Mutations in a minibinder against a Bacillota transcriptional repressor

A lone tryptophan sits among the charged and polar side chains of a helix near the N-terminus of the target, a transcriptional repressor from Bacillota (possibly one domain of it). This note follows a 92-residue minibinder directed at that surface. All structures and binding outcomes are computed, and none has been tested by experiment.

Target: MEVEVENKIFKIEEWIKASGYKCTAPRDTLIRLFVETKRHLRPEEIYMLTKAQGVSLPTVYRNIDLLKRIGVIKEIVIQKERYYELNMFSRKKLHIHFSCNQCGQIKEYLDSKIFRDMIEQRDYIEEVFHDDIEDVTIVMNGICDLCKERNHSDN

Starting binder: NADKPLIKILKSLLDSMDKNRKRFFGKNSEEGKEALKRLRKKVKRWEKEEAAEPDKKAMKKMRSDMQDFLVALIDADSPNELIAAMKKFAKQ

Predicted starting complex, target first:
């Protein structure tokens, strides 16, 4: 029972209404899940976590599509899998994720120097190519520190 | 239906915040009302500028700042943090 969680849910509901949509019970269930878990989720995981509240898989997909369109959540593709997370975890609409090719570990980088450098590149691209970039997601693939240590020790 | 432009979404949110001042601002309702007034004036000015020259670099920066503000609105953990975010956005 945290007032912060309920206040965030209320504000997201107002965003949905401001976008021209209603807050249905399944939609509120999904919003609560995203606010409470604070991590990116696959559609199947969302379904498994909400089916006890009566949310069907088609309803999960329809609401993912809606919430993505209005900017409440963001789609991230990591190793050919689609994940979803709240946009409110990004201050500049810049998401930098790492995925380990060996163990599948996923990390998110939150470093101010990295953010500044990537924002400069976004601005350069907009200036040169005249596109309007609304969001930037970077997925880096490689070998994590734990897997590097394991590989080194096996030598 | 077609999705609303970001500036119209923001206008609707400001209306909602004004209607729900106690829920958004708690006991800081009068300070919130003043912050809303300043934001409405800024948003109205931006709407006119966007309609006149929608492709300029300044308008793209403005739209990015609006998105950042919408996220900051949700991310604020207290009425004081919300009002601070509104004041910061109004000065930009």
């Amino acid at each position: 029972m945290e007032v912060e969680v309920e206040n965030k849910i209320f504000k997201i509901e107002e965003w949905i209404k401001a976008s021209g949509y209603k807050c249905t019970a399944p939609r509120d269930t999904l919003i609560r899940l995203f606010v409470e878990t604070k991590r990116h989720l696959r559609p199947e995981e969302i379904y498994m976590l909400t089916k006890a509240q009566g949310v069907s898989l088609p309803t999960v997909y329809r609401n993912i599509d809606l919430l993505k369109r209005i900017g409440v959540i963001k789609e991230i593709v990591i190793q050919k899998e689609r994940y979803y997370e709240l946009n409110m975890f990004s201050r500049k609409k810049l998401h930098i994720h790492f995925s380990c090719n060996q163990c599948g570990q996923i990390k998110e980088y939150l470093d101010s120097k990295i953010f500044r450098d990537m924002i400069e590149q976004r601005d350069y691209i907009e200036e040169v190519f005249h596109d309007d970039i609304e969001d930037v997601t970077i997925v880096m693939n490689g070998i994590c520190d734990l897997c590097k240590e394991r590989n080194h020790s096996d030598n | 239906n077609a999705d609303k432009p970001l500036i119209k979404i923001l206008k609707s949110l400001l209306d909602s915040m004004d209607k729900n001042r106690k829920r958004f601002f708690g006991k800081n309702s009068e300070e919130g009302k003043e912050a809303l007034k300043r934001l409405r004036k800024k948003v109205k000015r931006w709407e006119k500028e966007e309609a006149a020259e929608p492709d300029k670099k300044a308008m793209k920066k403005m739209r990015s700042d609006m998105q950042d503000f919408l996220v900051a609105l949700i991310d604020a953990d207290s009425p004081n943090e919300l009002i601070a975010a509104m004041k910061k956005f109004a000065k930009q």

The tryptophan is target Trp15. Its helix also presents Asn7, Lys8, Phe10, Lys11, Glu14, Ala18 and Ser19, while a separate loop contributes Met88, Phe89 and Arg91. Each variant is compared with the baseline, the best design so far.

The first variant, Arg23→Phe, replaces a residue in binder helix 2 that rests against target Phe10. Predicted binding worsens. The variant has no reliable docked position, so its contacts cannot be read. An aromatic ring might seem a natural partner for Phe10, but the polar Asn7 is also nearby and may be better served by arginine. The baseline is unchanged.

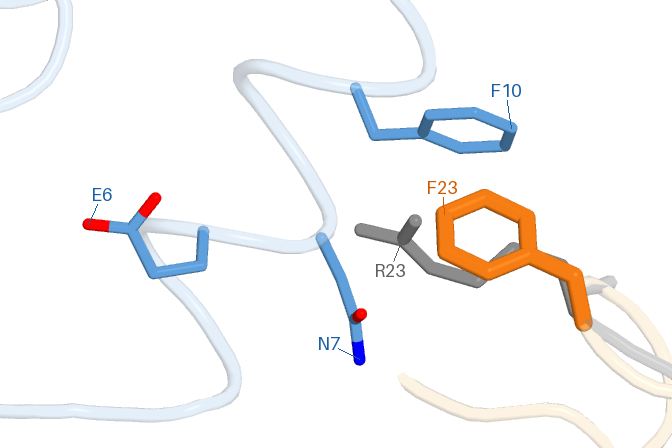
Arg23→Phe, overlaid on the earlier pose near target Glu6, Asn7 and Phe10, with the old side chain gray, the new one orange and target residues blue. In every panel, a dashed line is a polar contact in that particular model; the text follows the consensus of the predictions, so the two can differ.

Consider Ile9→Pro, in binder helix 1, where isoleucine touches target Ala18. The predicted affinity is raised, and this variant becomes the baseline. The binder shifts, bringing Pro9 against Trp15 and Ser19. Binder Leu6 and Leu13 also reach Trp15, and binder Lys60 forms a salt bridge with target Glu134, although some packing by binder Lys4 and Ile74 is lost. Proline rings often stack well on tryptophan, which may favor the new arrangement.

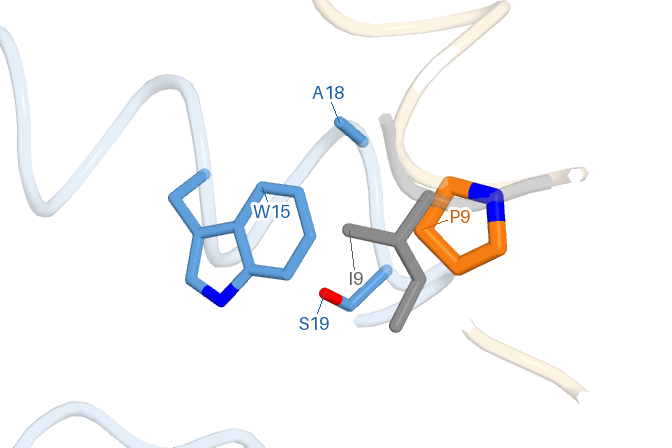
Ile9→Pro beside target Trp15, Ala18 and Ser19, with the old binder overlaid on the new pose.

Pro9→Asn substitutes a polar amide for the ring lying on target Trp15 and Ser19. The mutation seems to hurt predicted binding, and proline stays. Asparagine touches both residues and Ala18 as well, but the Lys60 salt bridge disappears. Touching more of the target is evidently not enough, perhaps because an amide is a poorer partner for the indole ring.

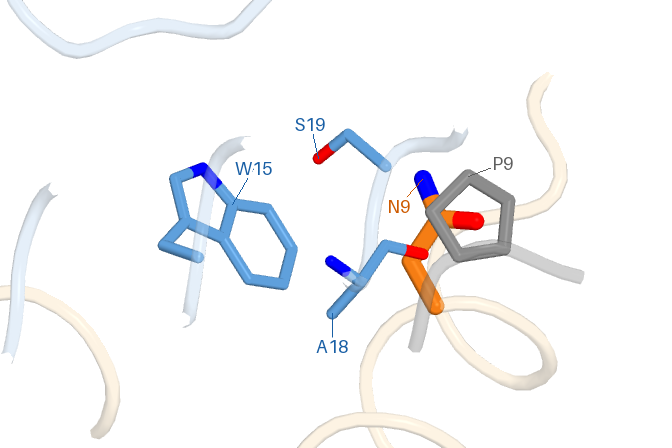
Pro9→Asn with target Trp15, Ala18 and Ser19.

Phe24→Asn alters a residue in binder helix 2 that lies across target Phe10, Lys11 and Glu14. The modelled interface is plausibly far less stable, and the mutation is dropped. No dependable pose emerges. A small polar side chain probably cannot cover Phe10 and the aliphatic stem of Lys11 as phenylalanine does.

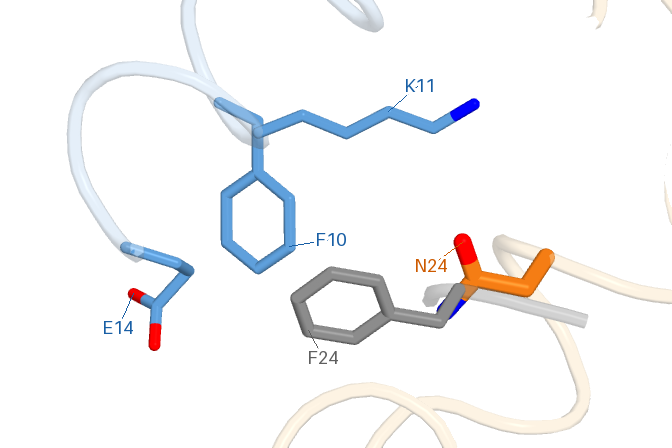
Phe24→Asn with target Phe10, Lys11 and Glu14.

Pro9→Gln places a longer amide at the binder position facing target Trp15 and Ser19. Computed binding worsens, so proline is retained. Glutamine touches only Ser19, and binder Leu6 also leaves Trp15. Together with the asparagine result, this suggests that a compact nonpolar ring suits the spot better than a polar side chain.

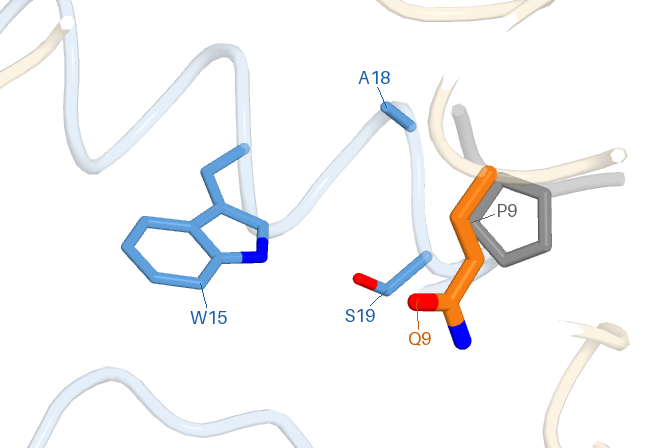
Pro9→Gln with target Trp15, Ala18 and Ser19.

The next variant combines Ser16→Ala, Arg21→Pro, Ile74→Val and Lys88→Phe. In the baseline, binder Ser16 hydrogen-bonds to target Glu14, and Ile74 in helix 4 touches target Ile12 and Met88 while its backbone bonds to Lys11. Arg21 and Lys88 make no lasting contact. Predicted affinity is raised, and all four mutations are carried forward.

The pose shifts again. Ala16 meets target Phe10, and binder Ser12 takes over the hydrogen bond to Glu14. Val74 keeps the backbone bond and nestles against Lys11, Ile12 and Trp15. Binder Phe88 reaches target Ile119, while Pro21 stays off the interface. Binder Pro5 now meets Ser19, Pro9 trades Ser19 for Ala18, and Leu6 leaves Trp15. Better nonpolar packing may explain the gain, but no single mutation can be credited.

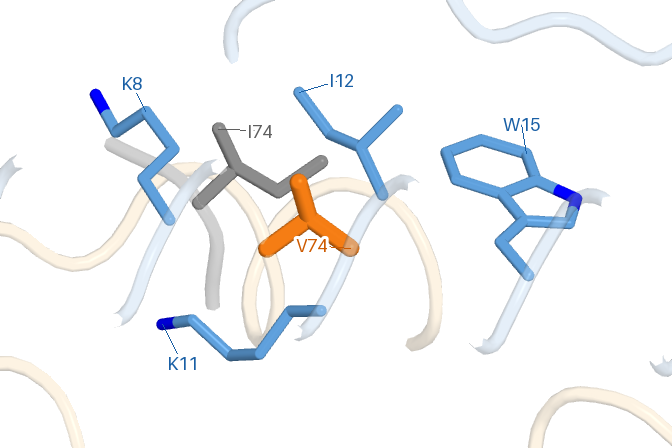
Ile74→Val beside target Lys8, Lys11, Ile12 and Trp15, with the old binder overlaid on the new pose.

Ser12→Ala removes the hydroxyl in binder helix 1 that bonds to target Glu14. The mutation seems to do little to predicted binding, and the baseline keeps serine. Alanine only grazes Glu14 and Ala18. The hydrogen bond therefore appears dispensable, possibly because water can satisfy the glutamate equally well.

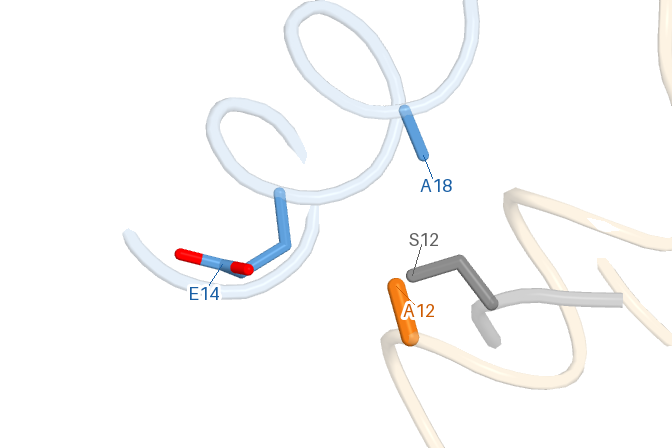
Ser12→Ala with target Glu14 and Ala18.

Leu73→Asp changes a residue in binder helix 4 whose backbone hydrogen-bonds to target Lys11. The predicted interface is plausibly much less stable, and leucine stays. The variant cannot be placed on the target with confidence. Although the original contact uses only the backbone, the leucine side chain may help hold this helix end in position, a role that a short, charged aspartate would fill poorly.

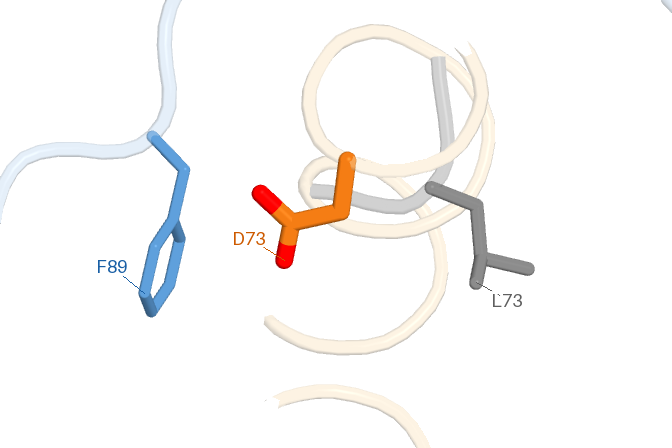
Leu73→Asp, overlaid on the earlier pose near target Phe89.

Ala84→Val enlarges a residue in binder helix 5 that has no persistent target contact. Predicted binding holds, and the mutation is not adopted. Valine also stays clear of the target, consistent with a position that tolerates a little more bulk.

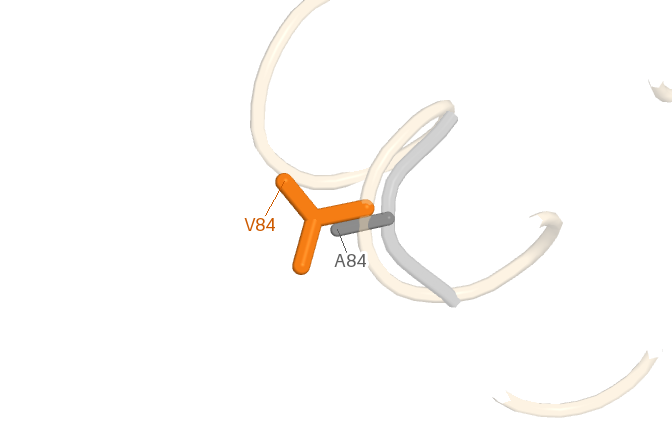
Ala84→Val, with the old binder overlaid on the new pose and no target residue close enough to show.

Consider Arg23→Met. In the current baseline, this arginine touches target Phe10 and hydrogen-bonds to Asn7 through both backbone and side chain. The expected affinity is lowered, and arginine is kept. Methionine preserves the backbone bond and leans on Asn7, but loses the side-chain bond and the Phe10 contact. Binder Phe24 also leaves Asn7, while binder Phe88 gains target Arg91. As the phenylalanine variant suggested, this position seems to need a polar tip as well as a nonpolar stem.

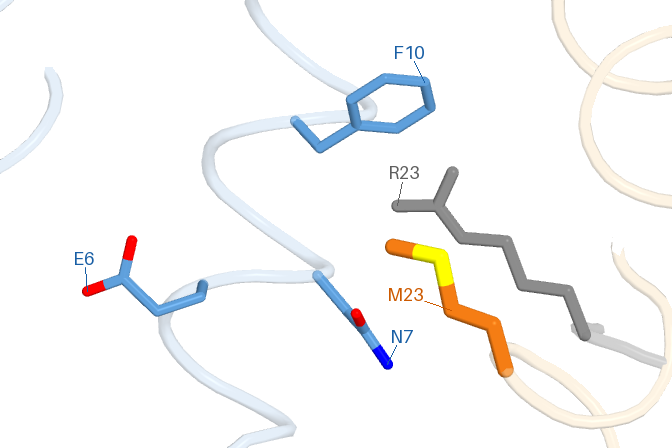
Arg23→Met with target Glu6, Asn7 and Phe10.

Glu81→Leu affects a residue in binder helix 5 that just brushes target Ser112. The mutation seems to hurt predicted binding severely and is discarded. No trustworthy pose is obtained, and so marginal an original contact does not explain so large a loss.

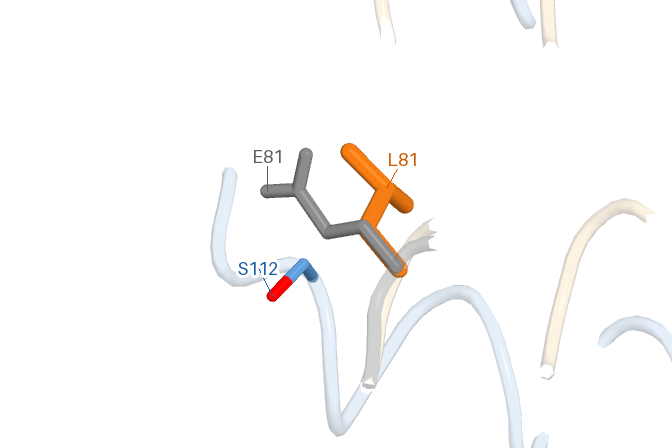
Glu81→Leu, overlaid on the earlier pose near target Ser112.

Another variant combines Pro5→Tyr, Phe24→Leu, Phe88→Tyr and Phe89→Leu. Beforehand, binder Pro5 touches target Ser19, Phe24 covers Asn7, Phe10 and Lys11, Phe88 touches Ile119, and binder Phe89 meets the target's own Phe89. The modelled interface is plausibly far less stable, and none of the four is kept. Tyr5 and Leu89 lose touch with the target, Leu24 no longer reaches Lys11, and Tyr88 moves to target Phe89 and Arg91. Binder Ala16 and Asp75 gain contacts with target Glu14 and Phe89, respectively. Lost aromatic packing may contribute to the decline, but the individual effects cannot be separated.

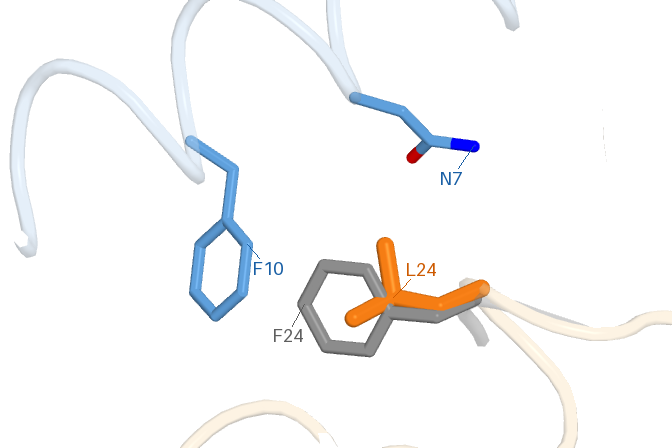
Phe24→Leu beside target Asn7 and Phe10, with the old binder overlaid on the new pose.

Pro9→Val, Arg23→Tyr, Ala76→Tyr and Glu81→Lys are also made together. In the baseline, Pro9 lies on target Trp15 and Ala18, Arg23 engages Asn7 and Phe10, the backbone of Ala76 bonds to Lys11, and Glu81 skims Ser112. Computed binding worsens sharply, and the baseline stands. The variant has no well-defined binding position. Pro9, Arg23 and Glu81 have each proved sensitive to other substitutions, so several of these mutations could be responsible.

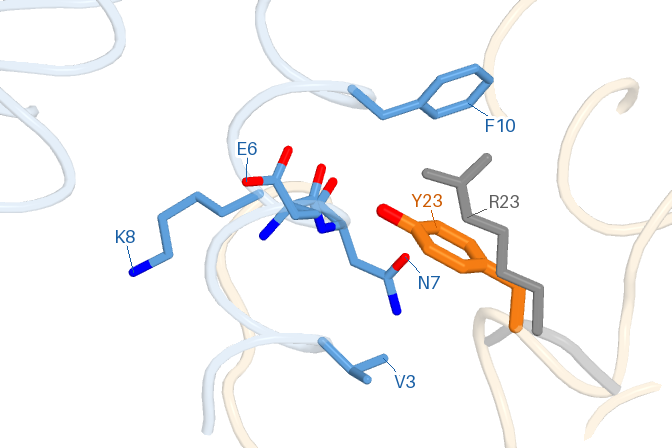
Arg23→Tyr, overlaid on the earlier pose near target Val3, Glu6, Asn7, Lys8 and Phe10.

Consider Ala35→Leu, in binder helix 3, where alanine makes no sustained target contact. Predicted affinity is raised, and the variant becomes the baseline. Leucine does not engage the target either, so the contacts offer no explanation. Improved packing within the binder is one possibility.

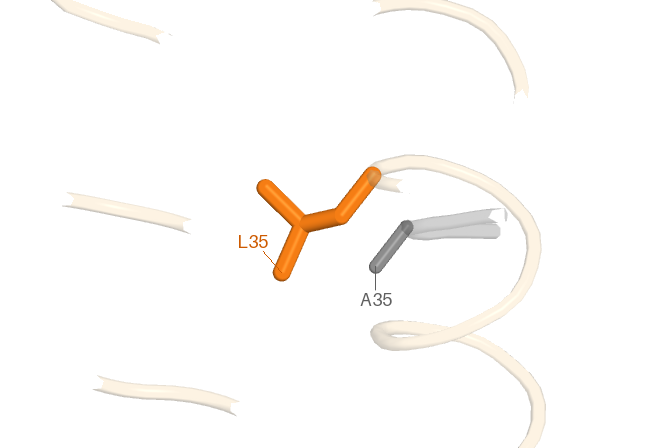
Ala35→Leu, with no target residue close enough to show.

Leu73→Tyr introduces an aromatic ring at the binder position whose backbone bonds to target Lys11. The mutation seems to hurt predicted binding greatly and is not kept. Tyrosine retains the bond and adds packing against Lys11, but binder Leu13 loses that lysine, Ser12 loses its bond to Glu14, and Arg23 loses its backbone bond to Asn7. With the aspartate result, this suggests that leucine's size and nonpolar character help keep the surrounding helices aligned.

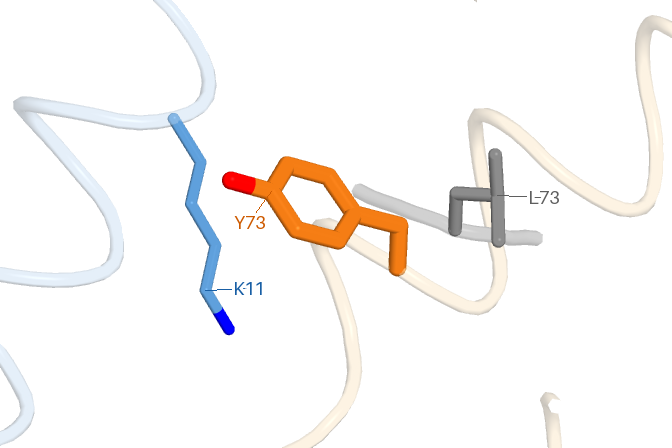
Leu73→Tyr with target Lys11.

Phe88→His changes a ring in binder helix 5 that now rests on target Phe89 and Arg91. The predicted interface is plausibly as stable as before, and phenylalanine is retained. Histidine touches the same residues, so a smaller, more polar ring appears sufficient here.

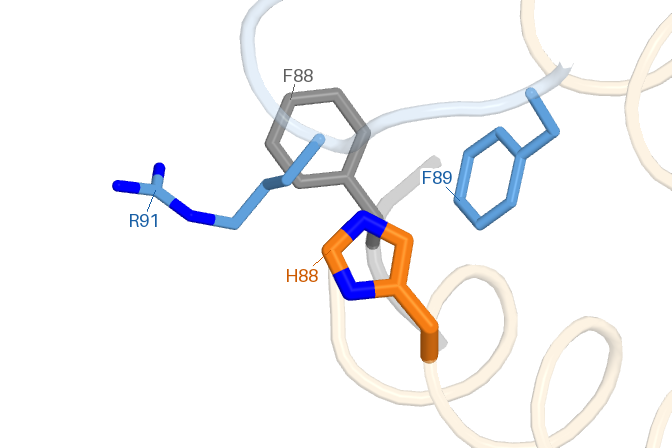
Phe88→His with target Phe89 and Arg91.

The best design overall carries Ile9→Pro, Ser16→Ala, Arg21→Pro, Ala35→Leu, Ile74→Val and Lys88→Phe. Its interface is modelled with confidence, and it is predicted to bind far better than the starting design.

Final binder: NADKPLIKPLKSLLDAMDKNPKRFFGKNSEEGKELLKRLRKKVKRWEKEEAAEPDKKAMKKMRSDMQDFLVALVDADSPNELIAAMKFFAKQ

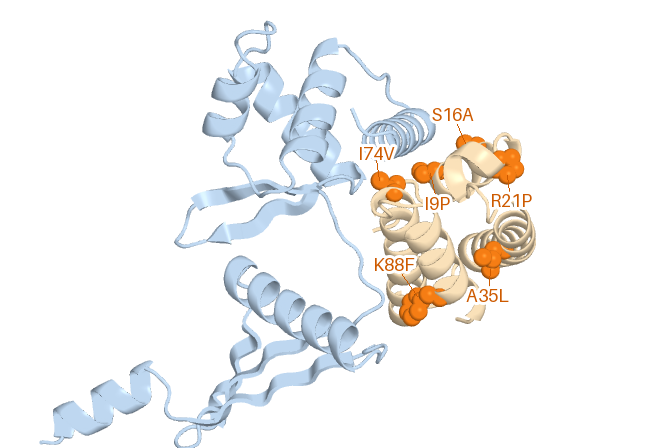
The final complex, with the target pale blue, the binder pale orange and side chains that differ from the start shown as orange spheres.

The predictions favor a binder that covers target Trp15 with compact nonpolar side chains, here Pro9, Leu70, Val71 and Val74. Around target Phe10 and Asn7, they favor a large aromatic residue at binder position 24 and an arginine at 23 that can both pack and hydrogen-bond. Target Lys11 is held by the backbone of binder Leu73, Val74 and Ala76, while Asp75 and Asp77 pair with target Lys8. Target Phe89 is met by the binder's helix 4 and by its rings at 88 and 89, with either phenylalanine or histidine serving at 88. The hydrogen bond to target Glu14 appears optional.

The same predictions argue against amides at binder positions 9 and 24, purely nonpolar replacements for Arg23, and aspartate or tyrosine at 73. They also favor keeping Leu35 and Glu81, although neither makes a substantial contact with the target.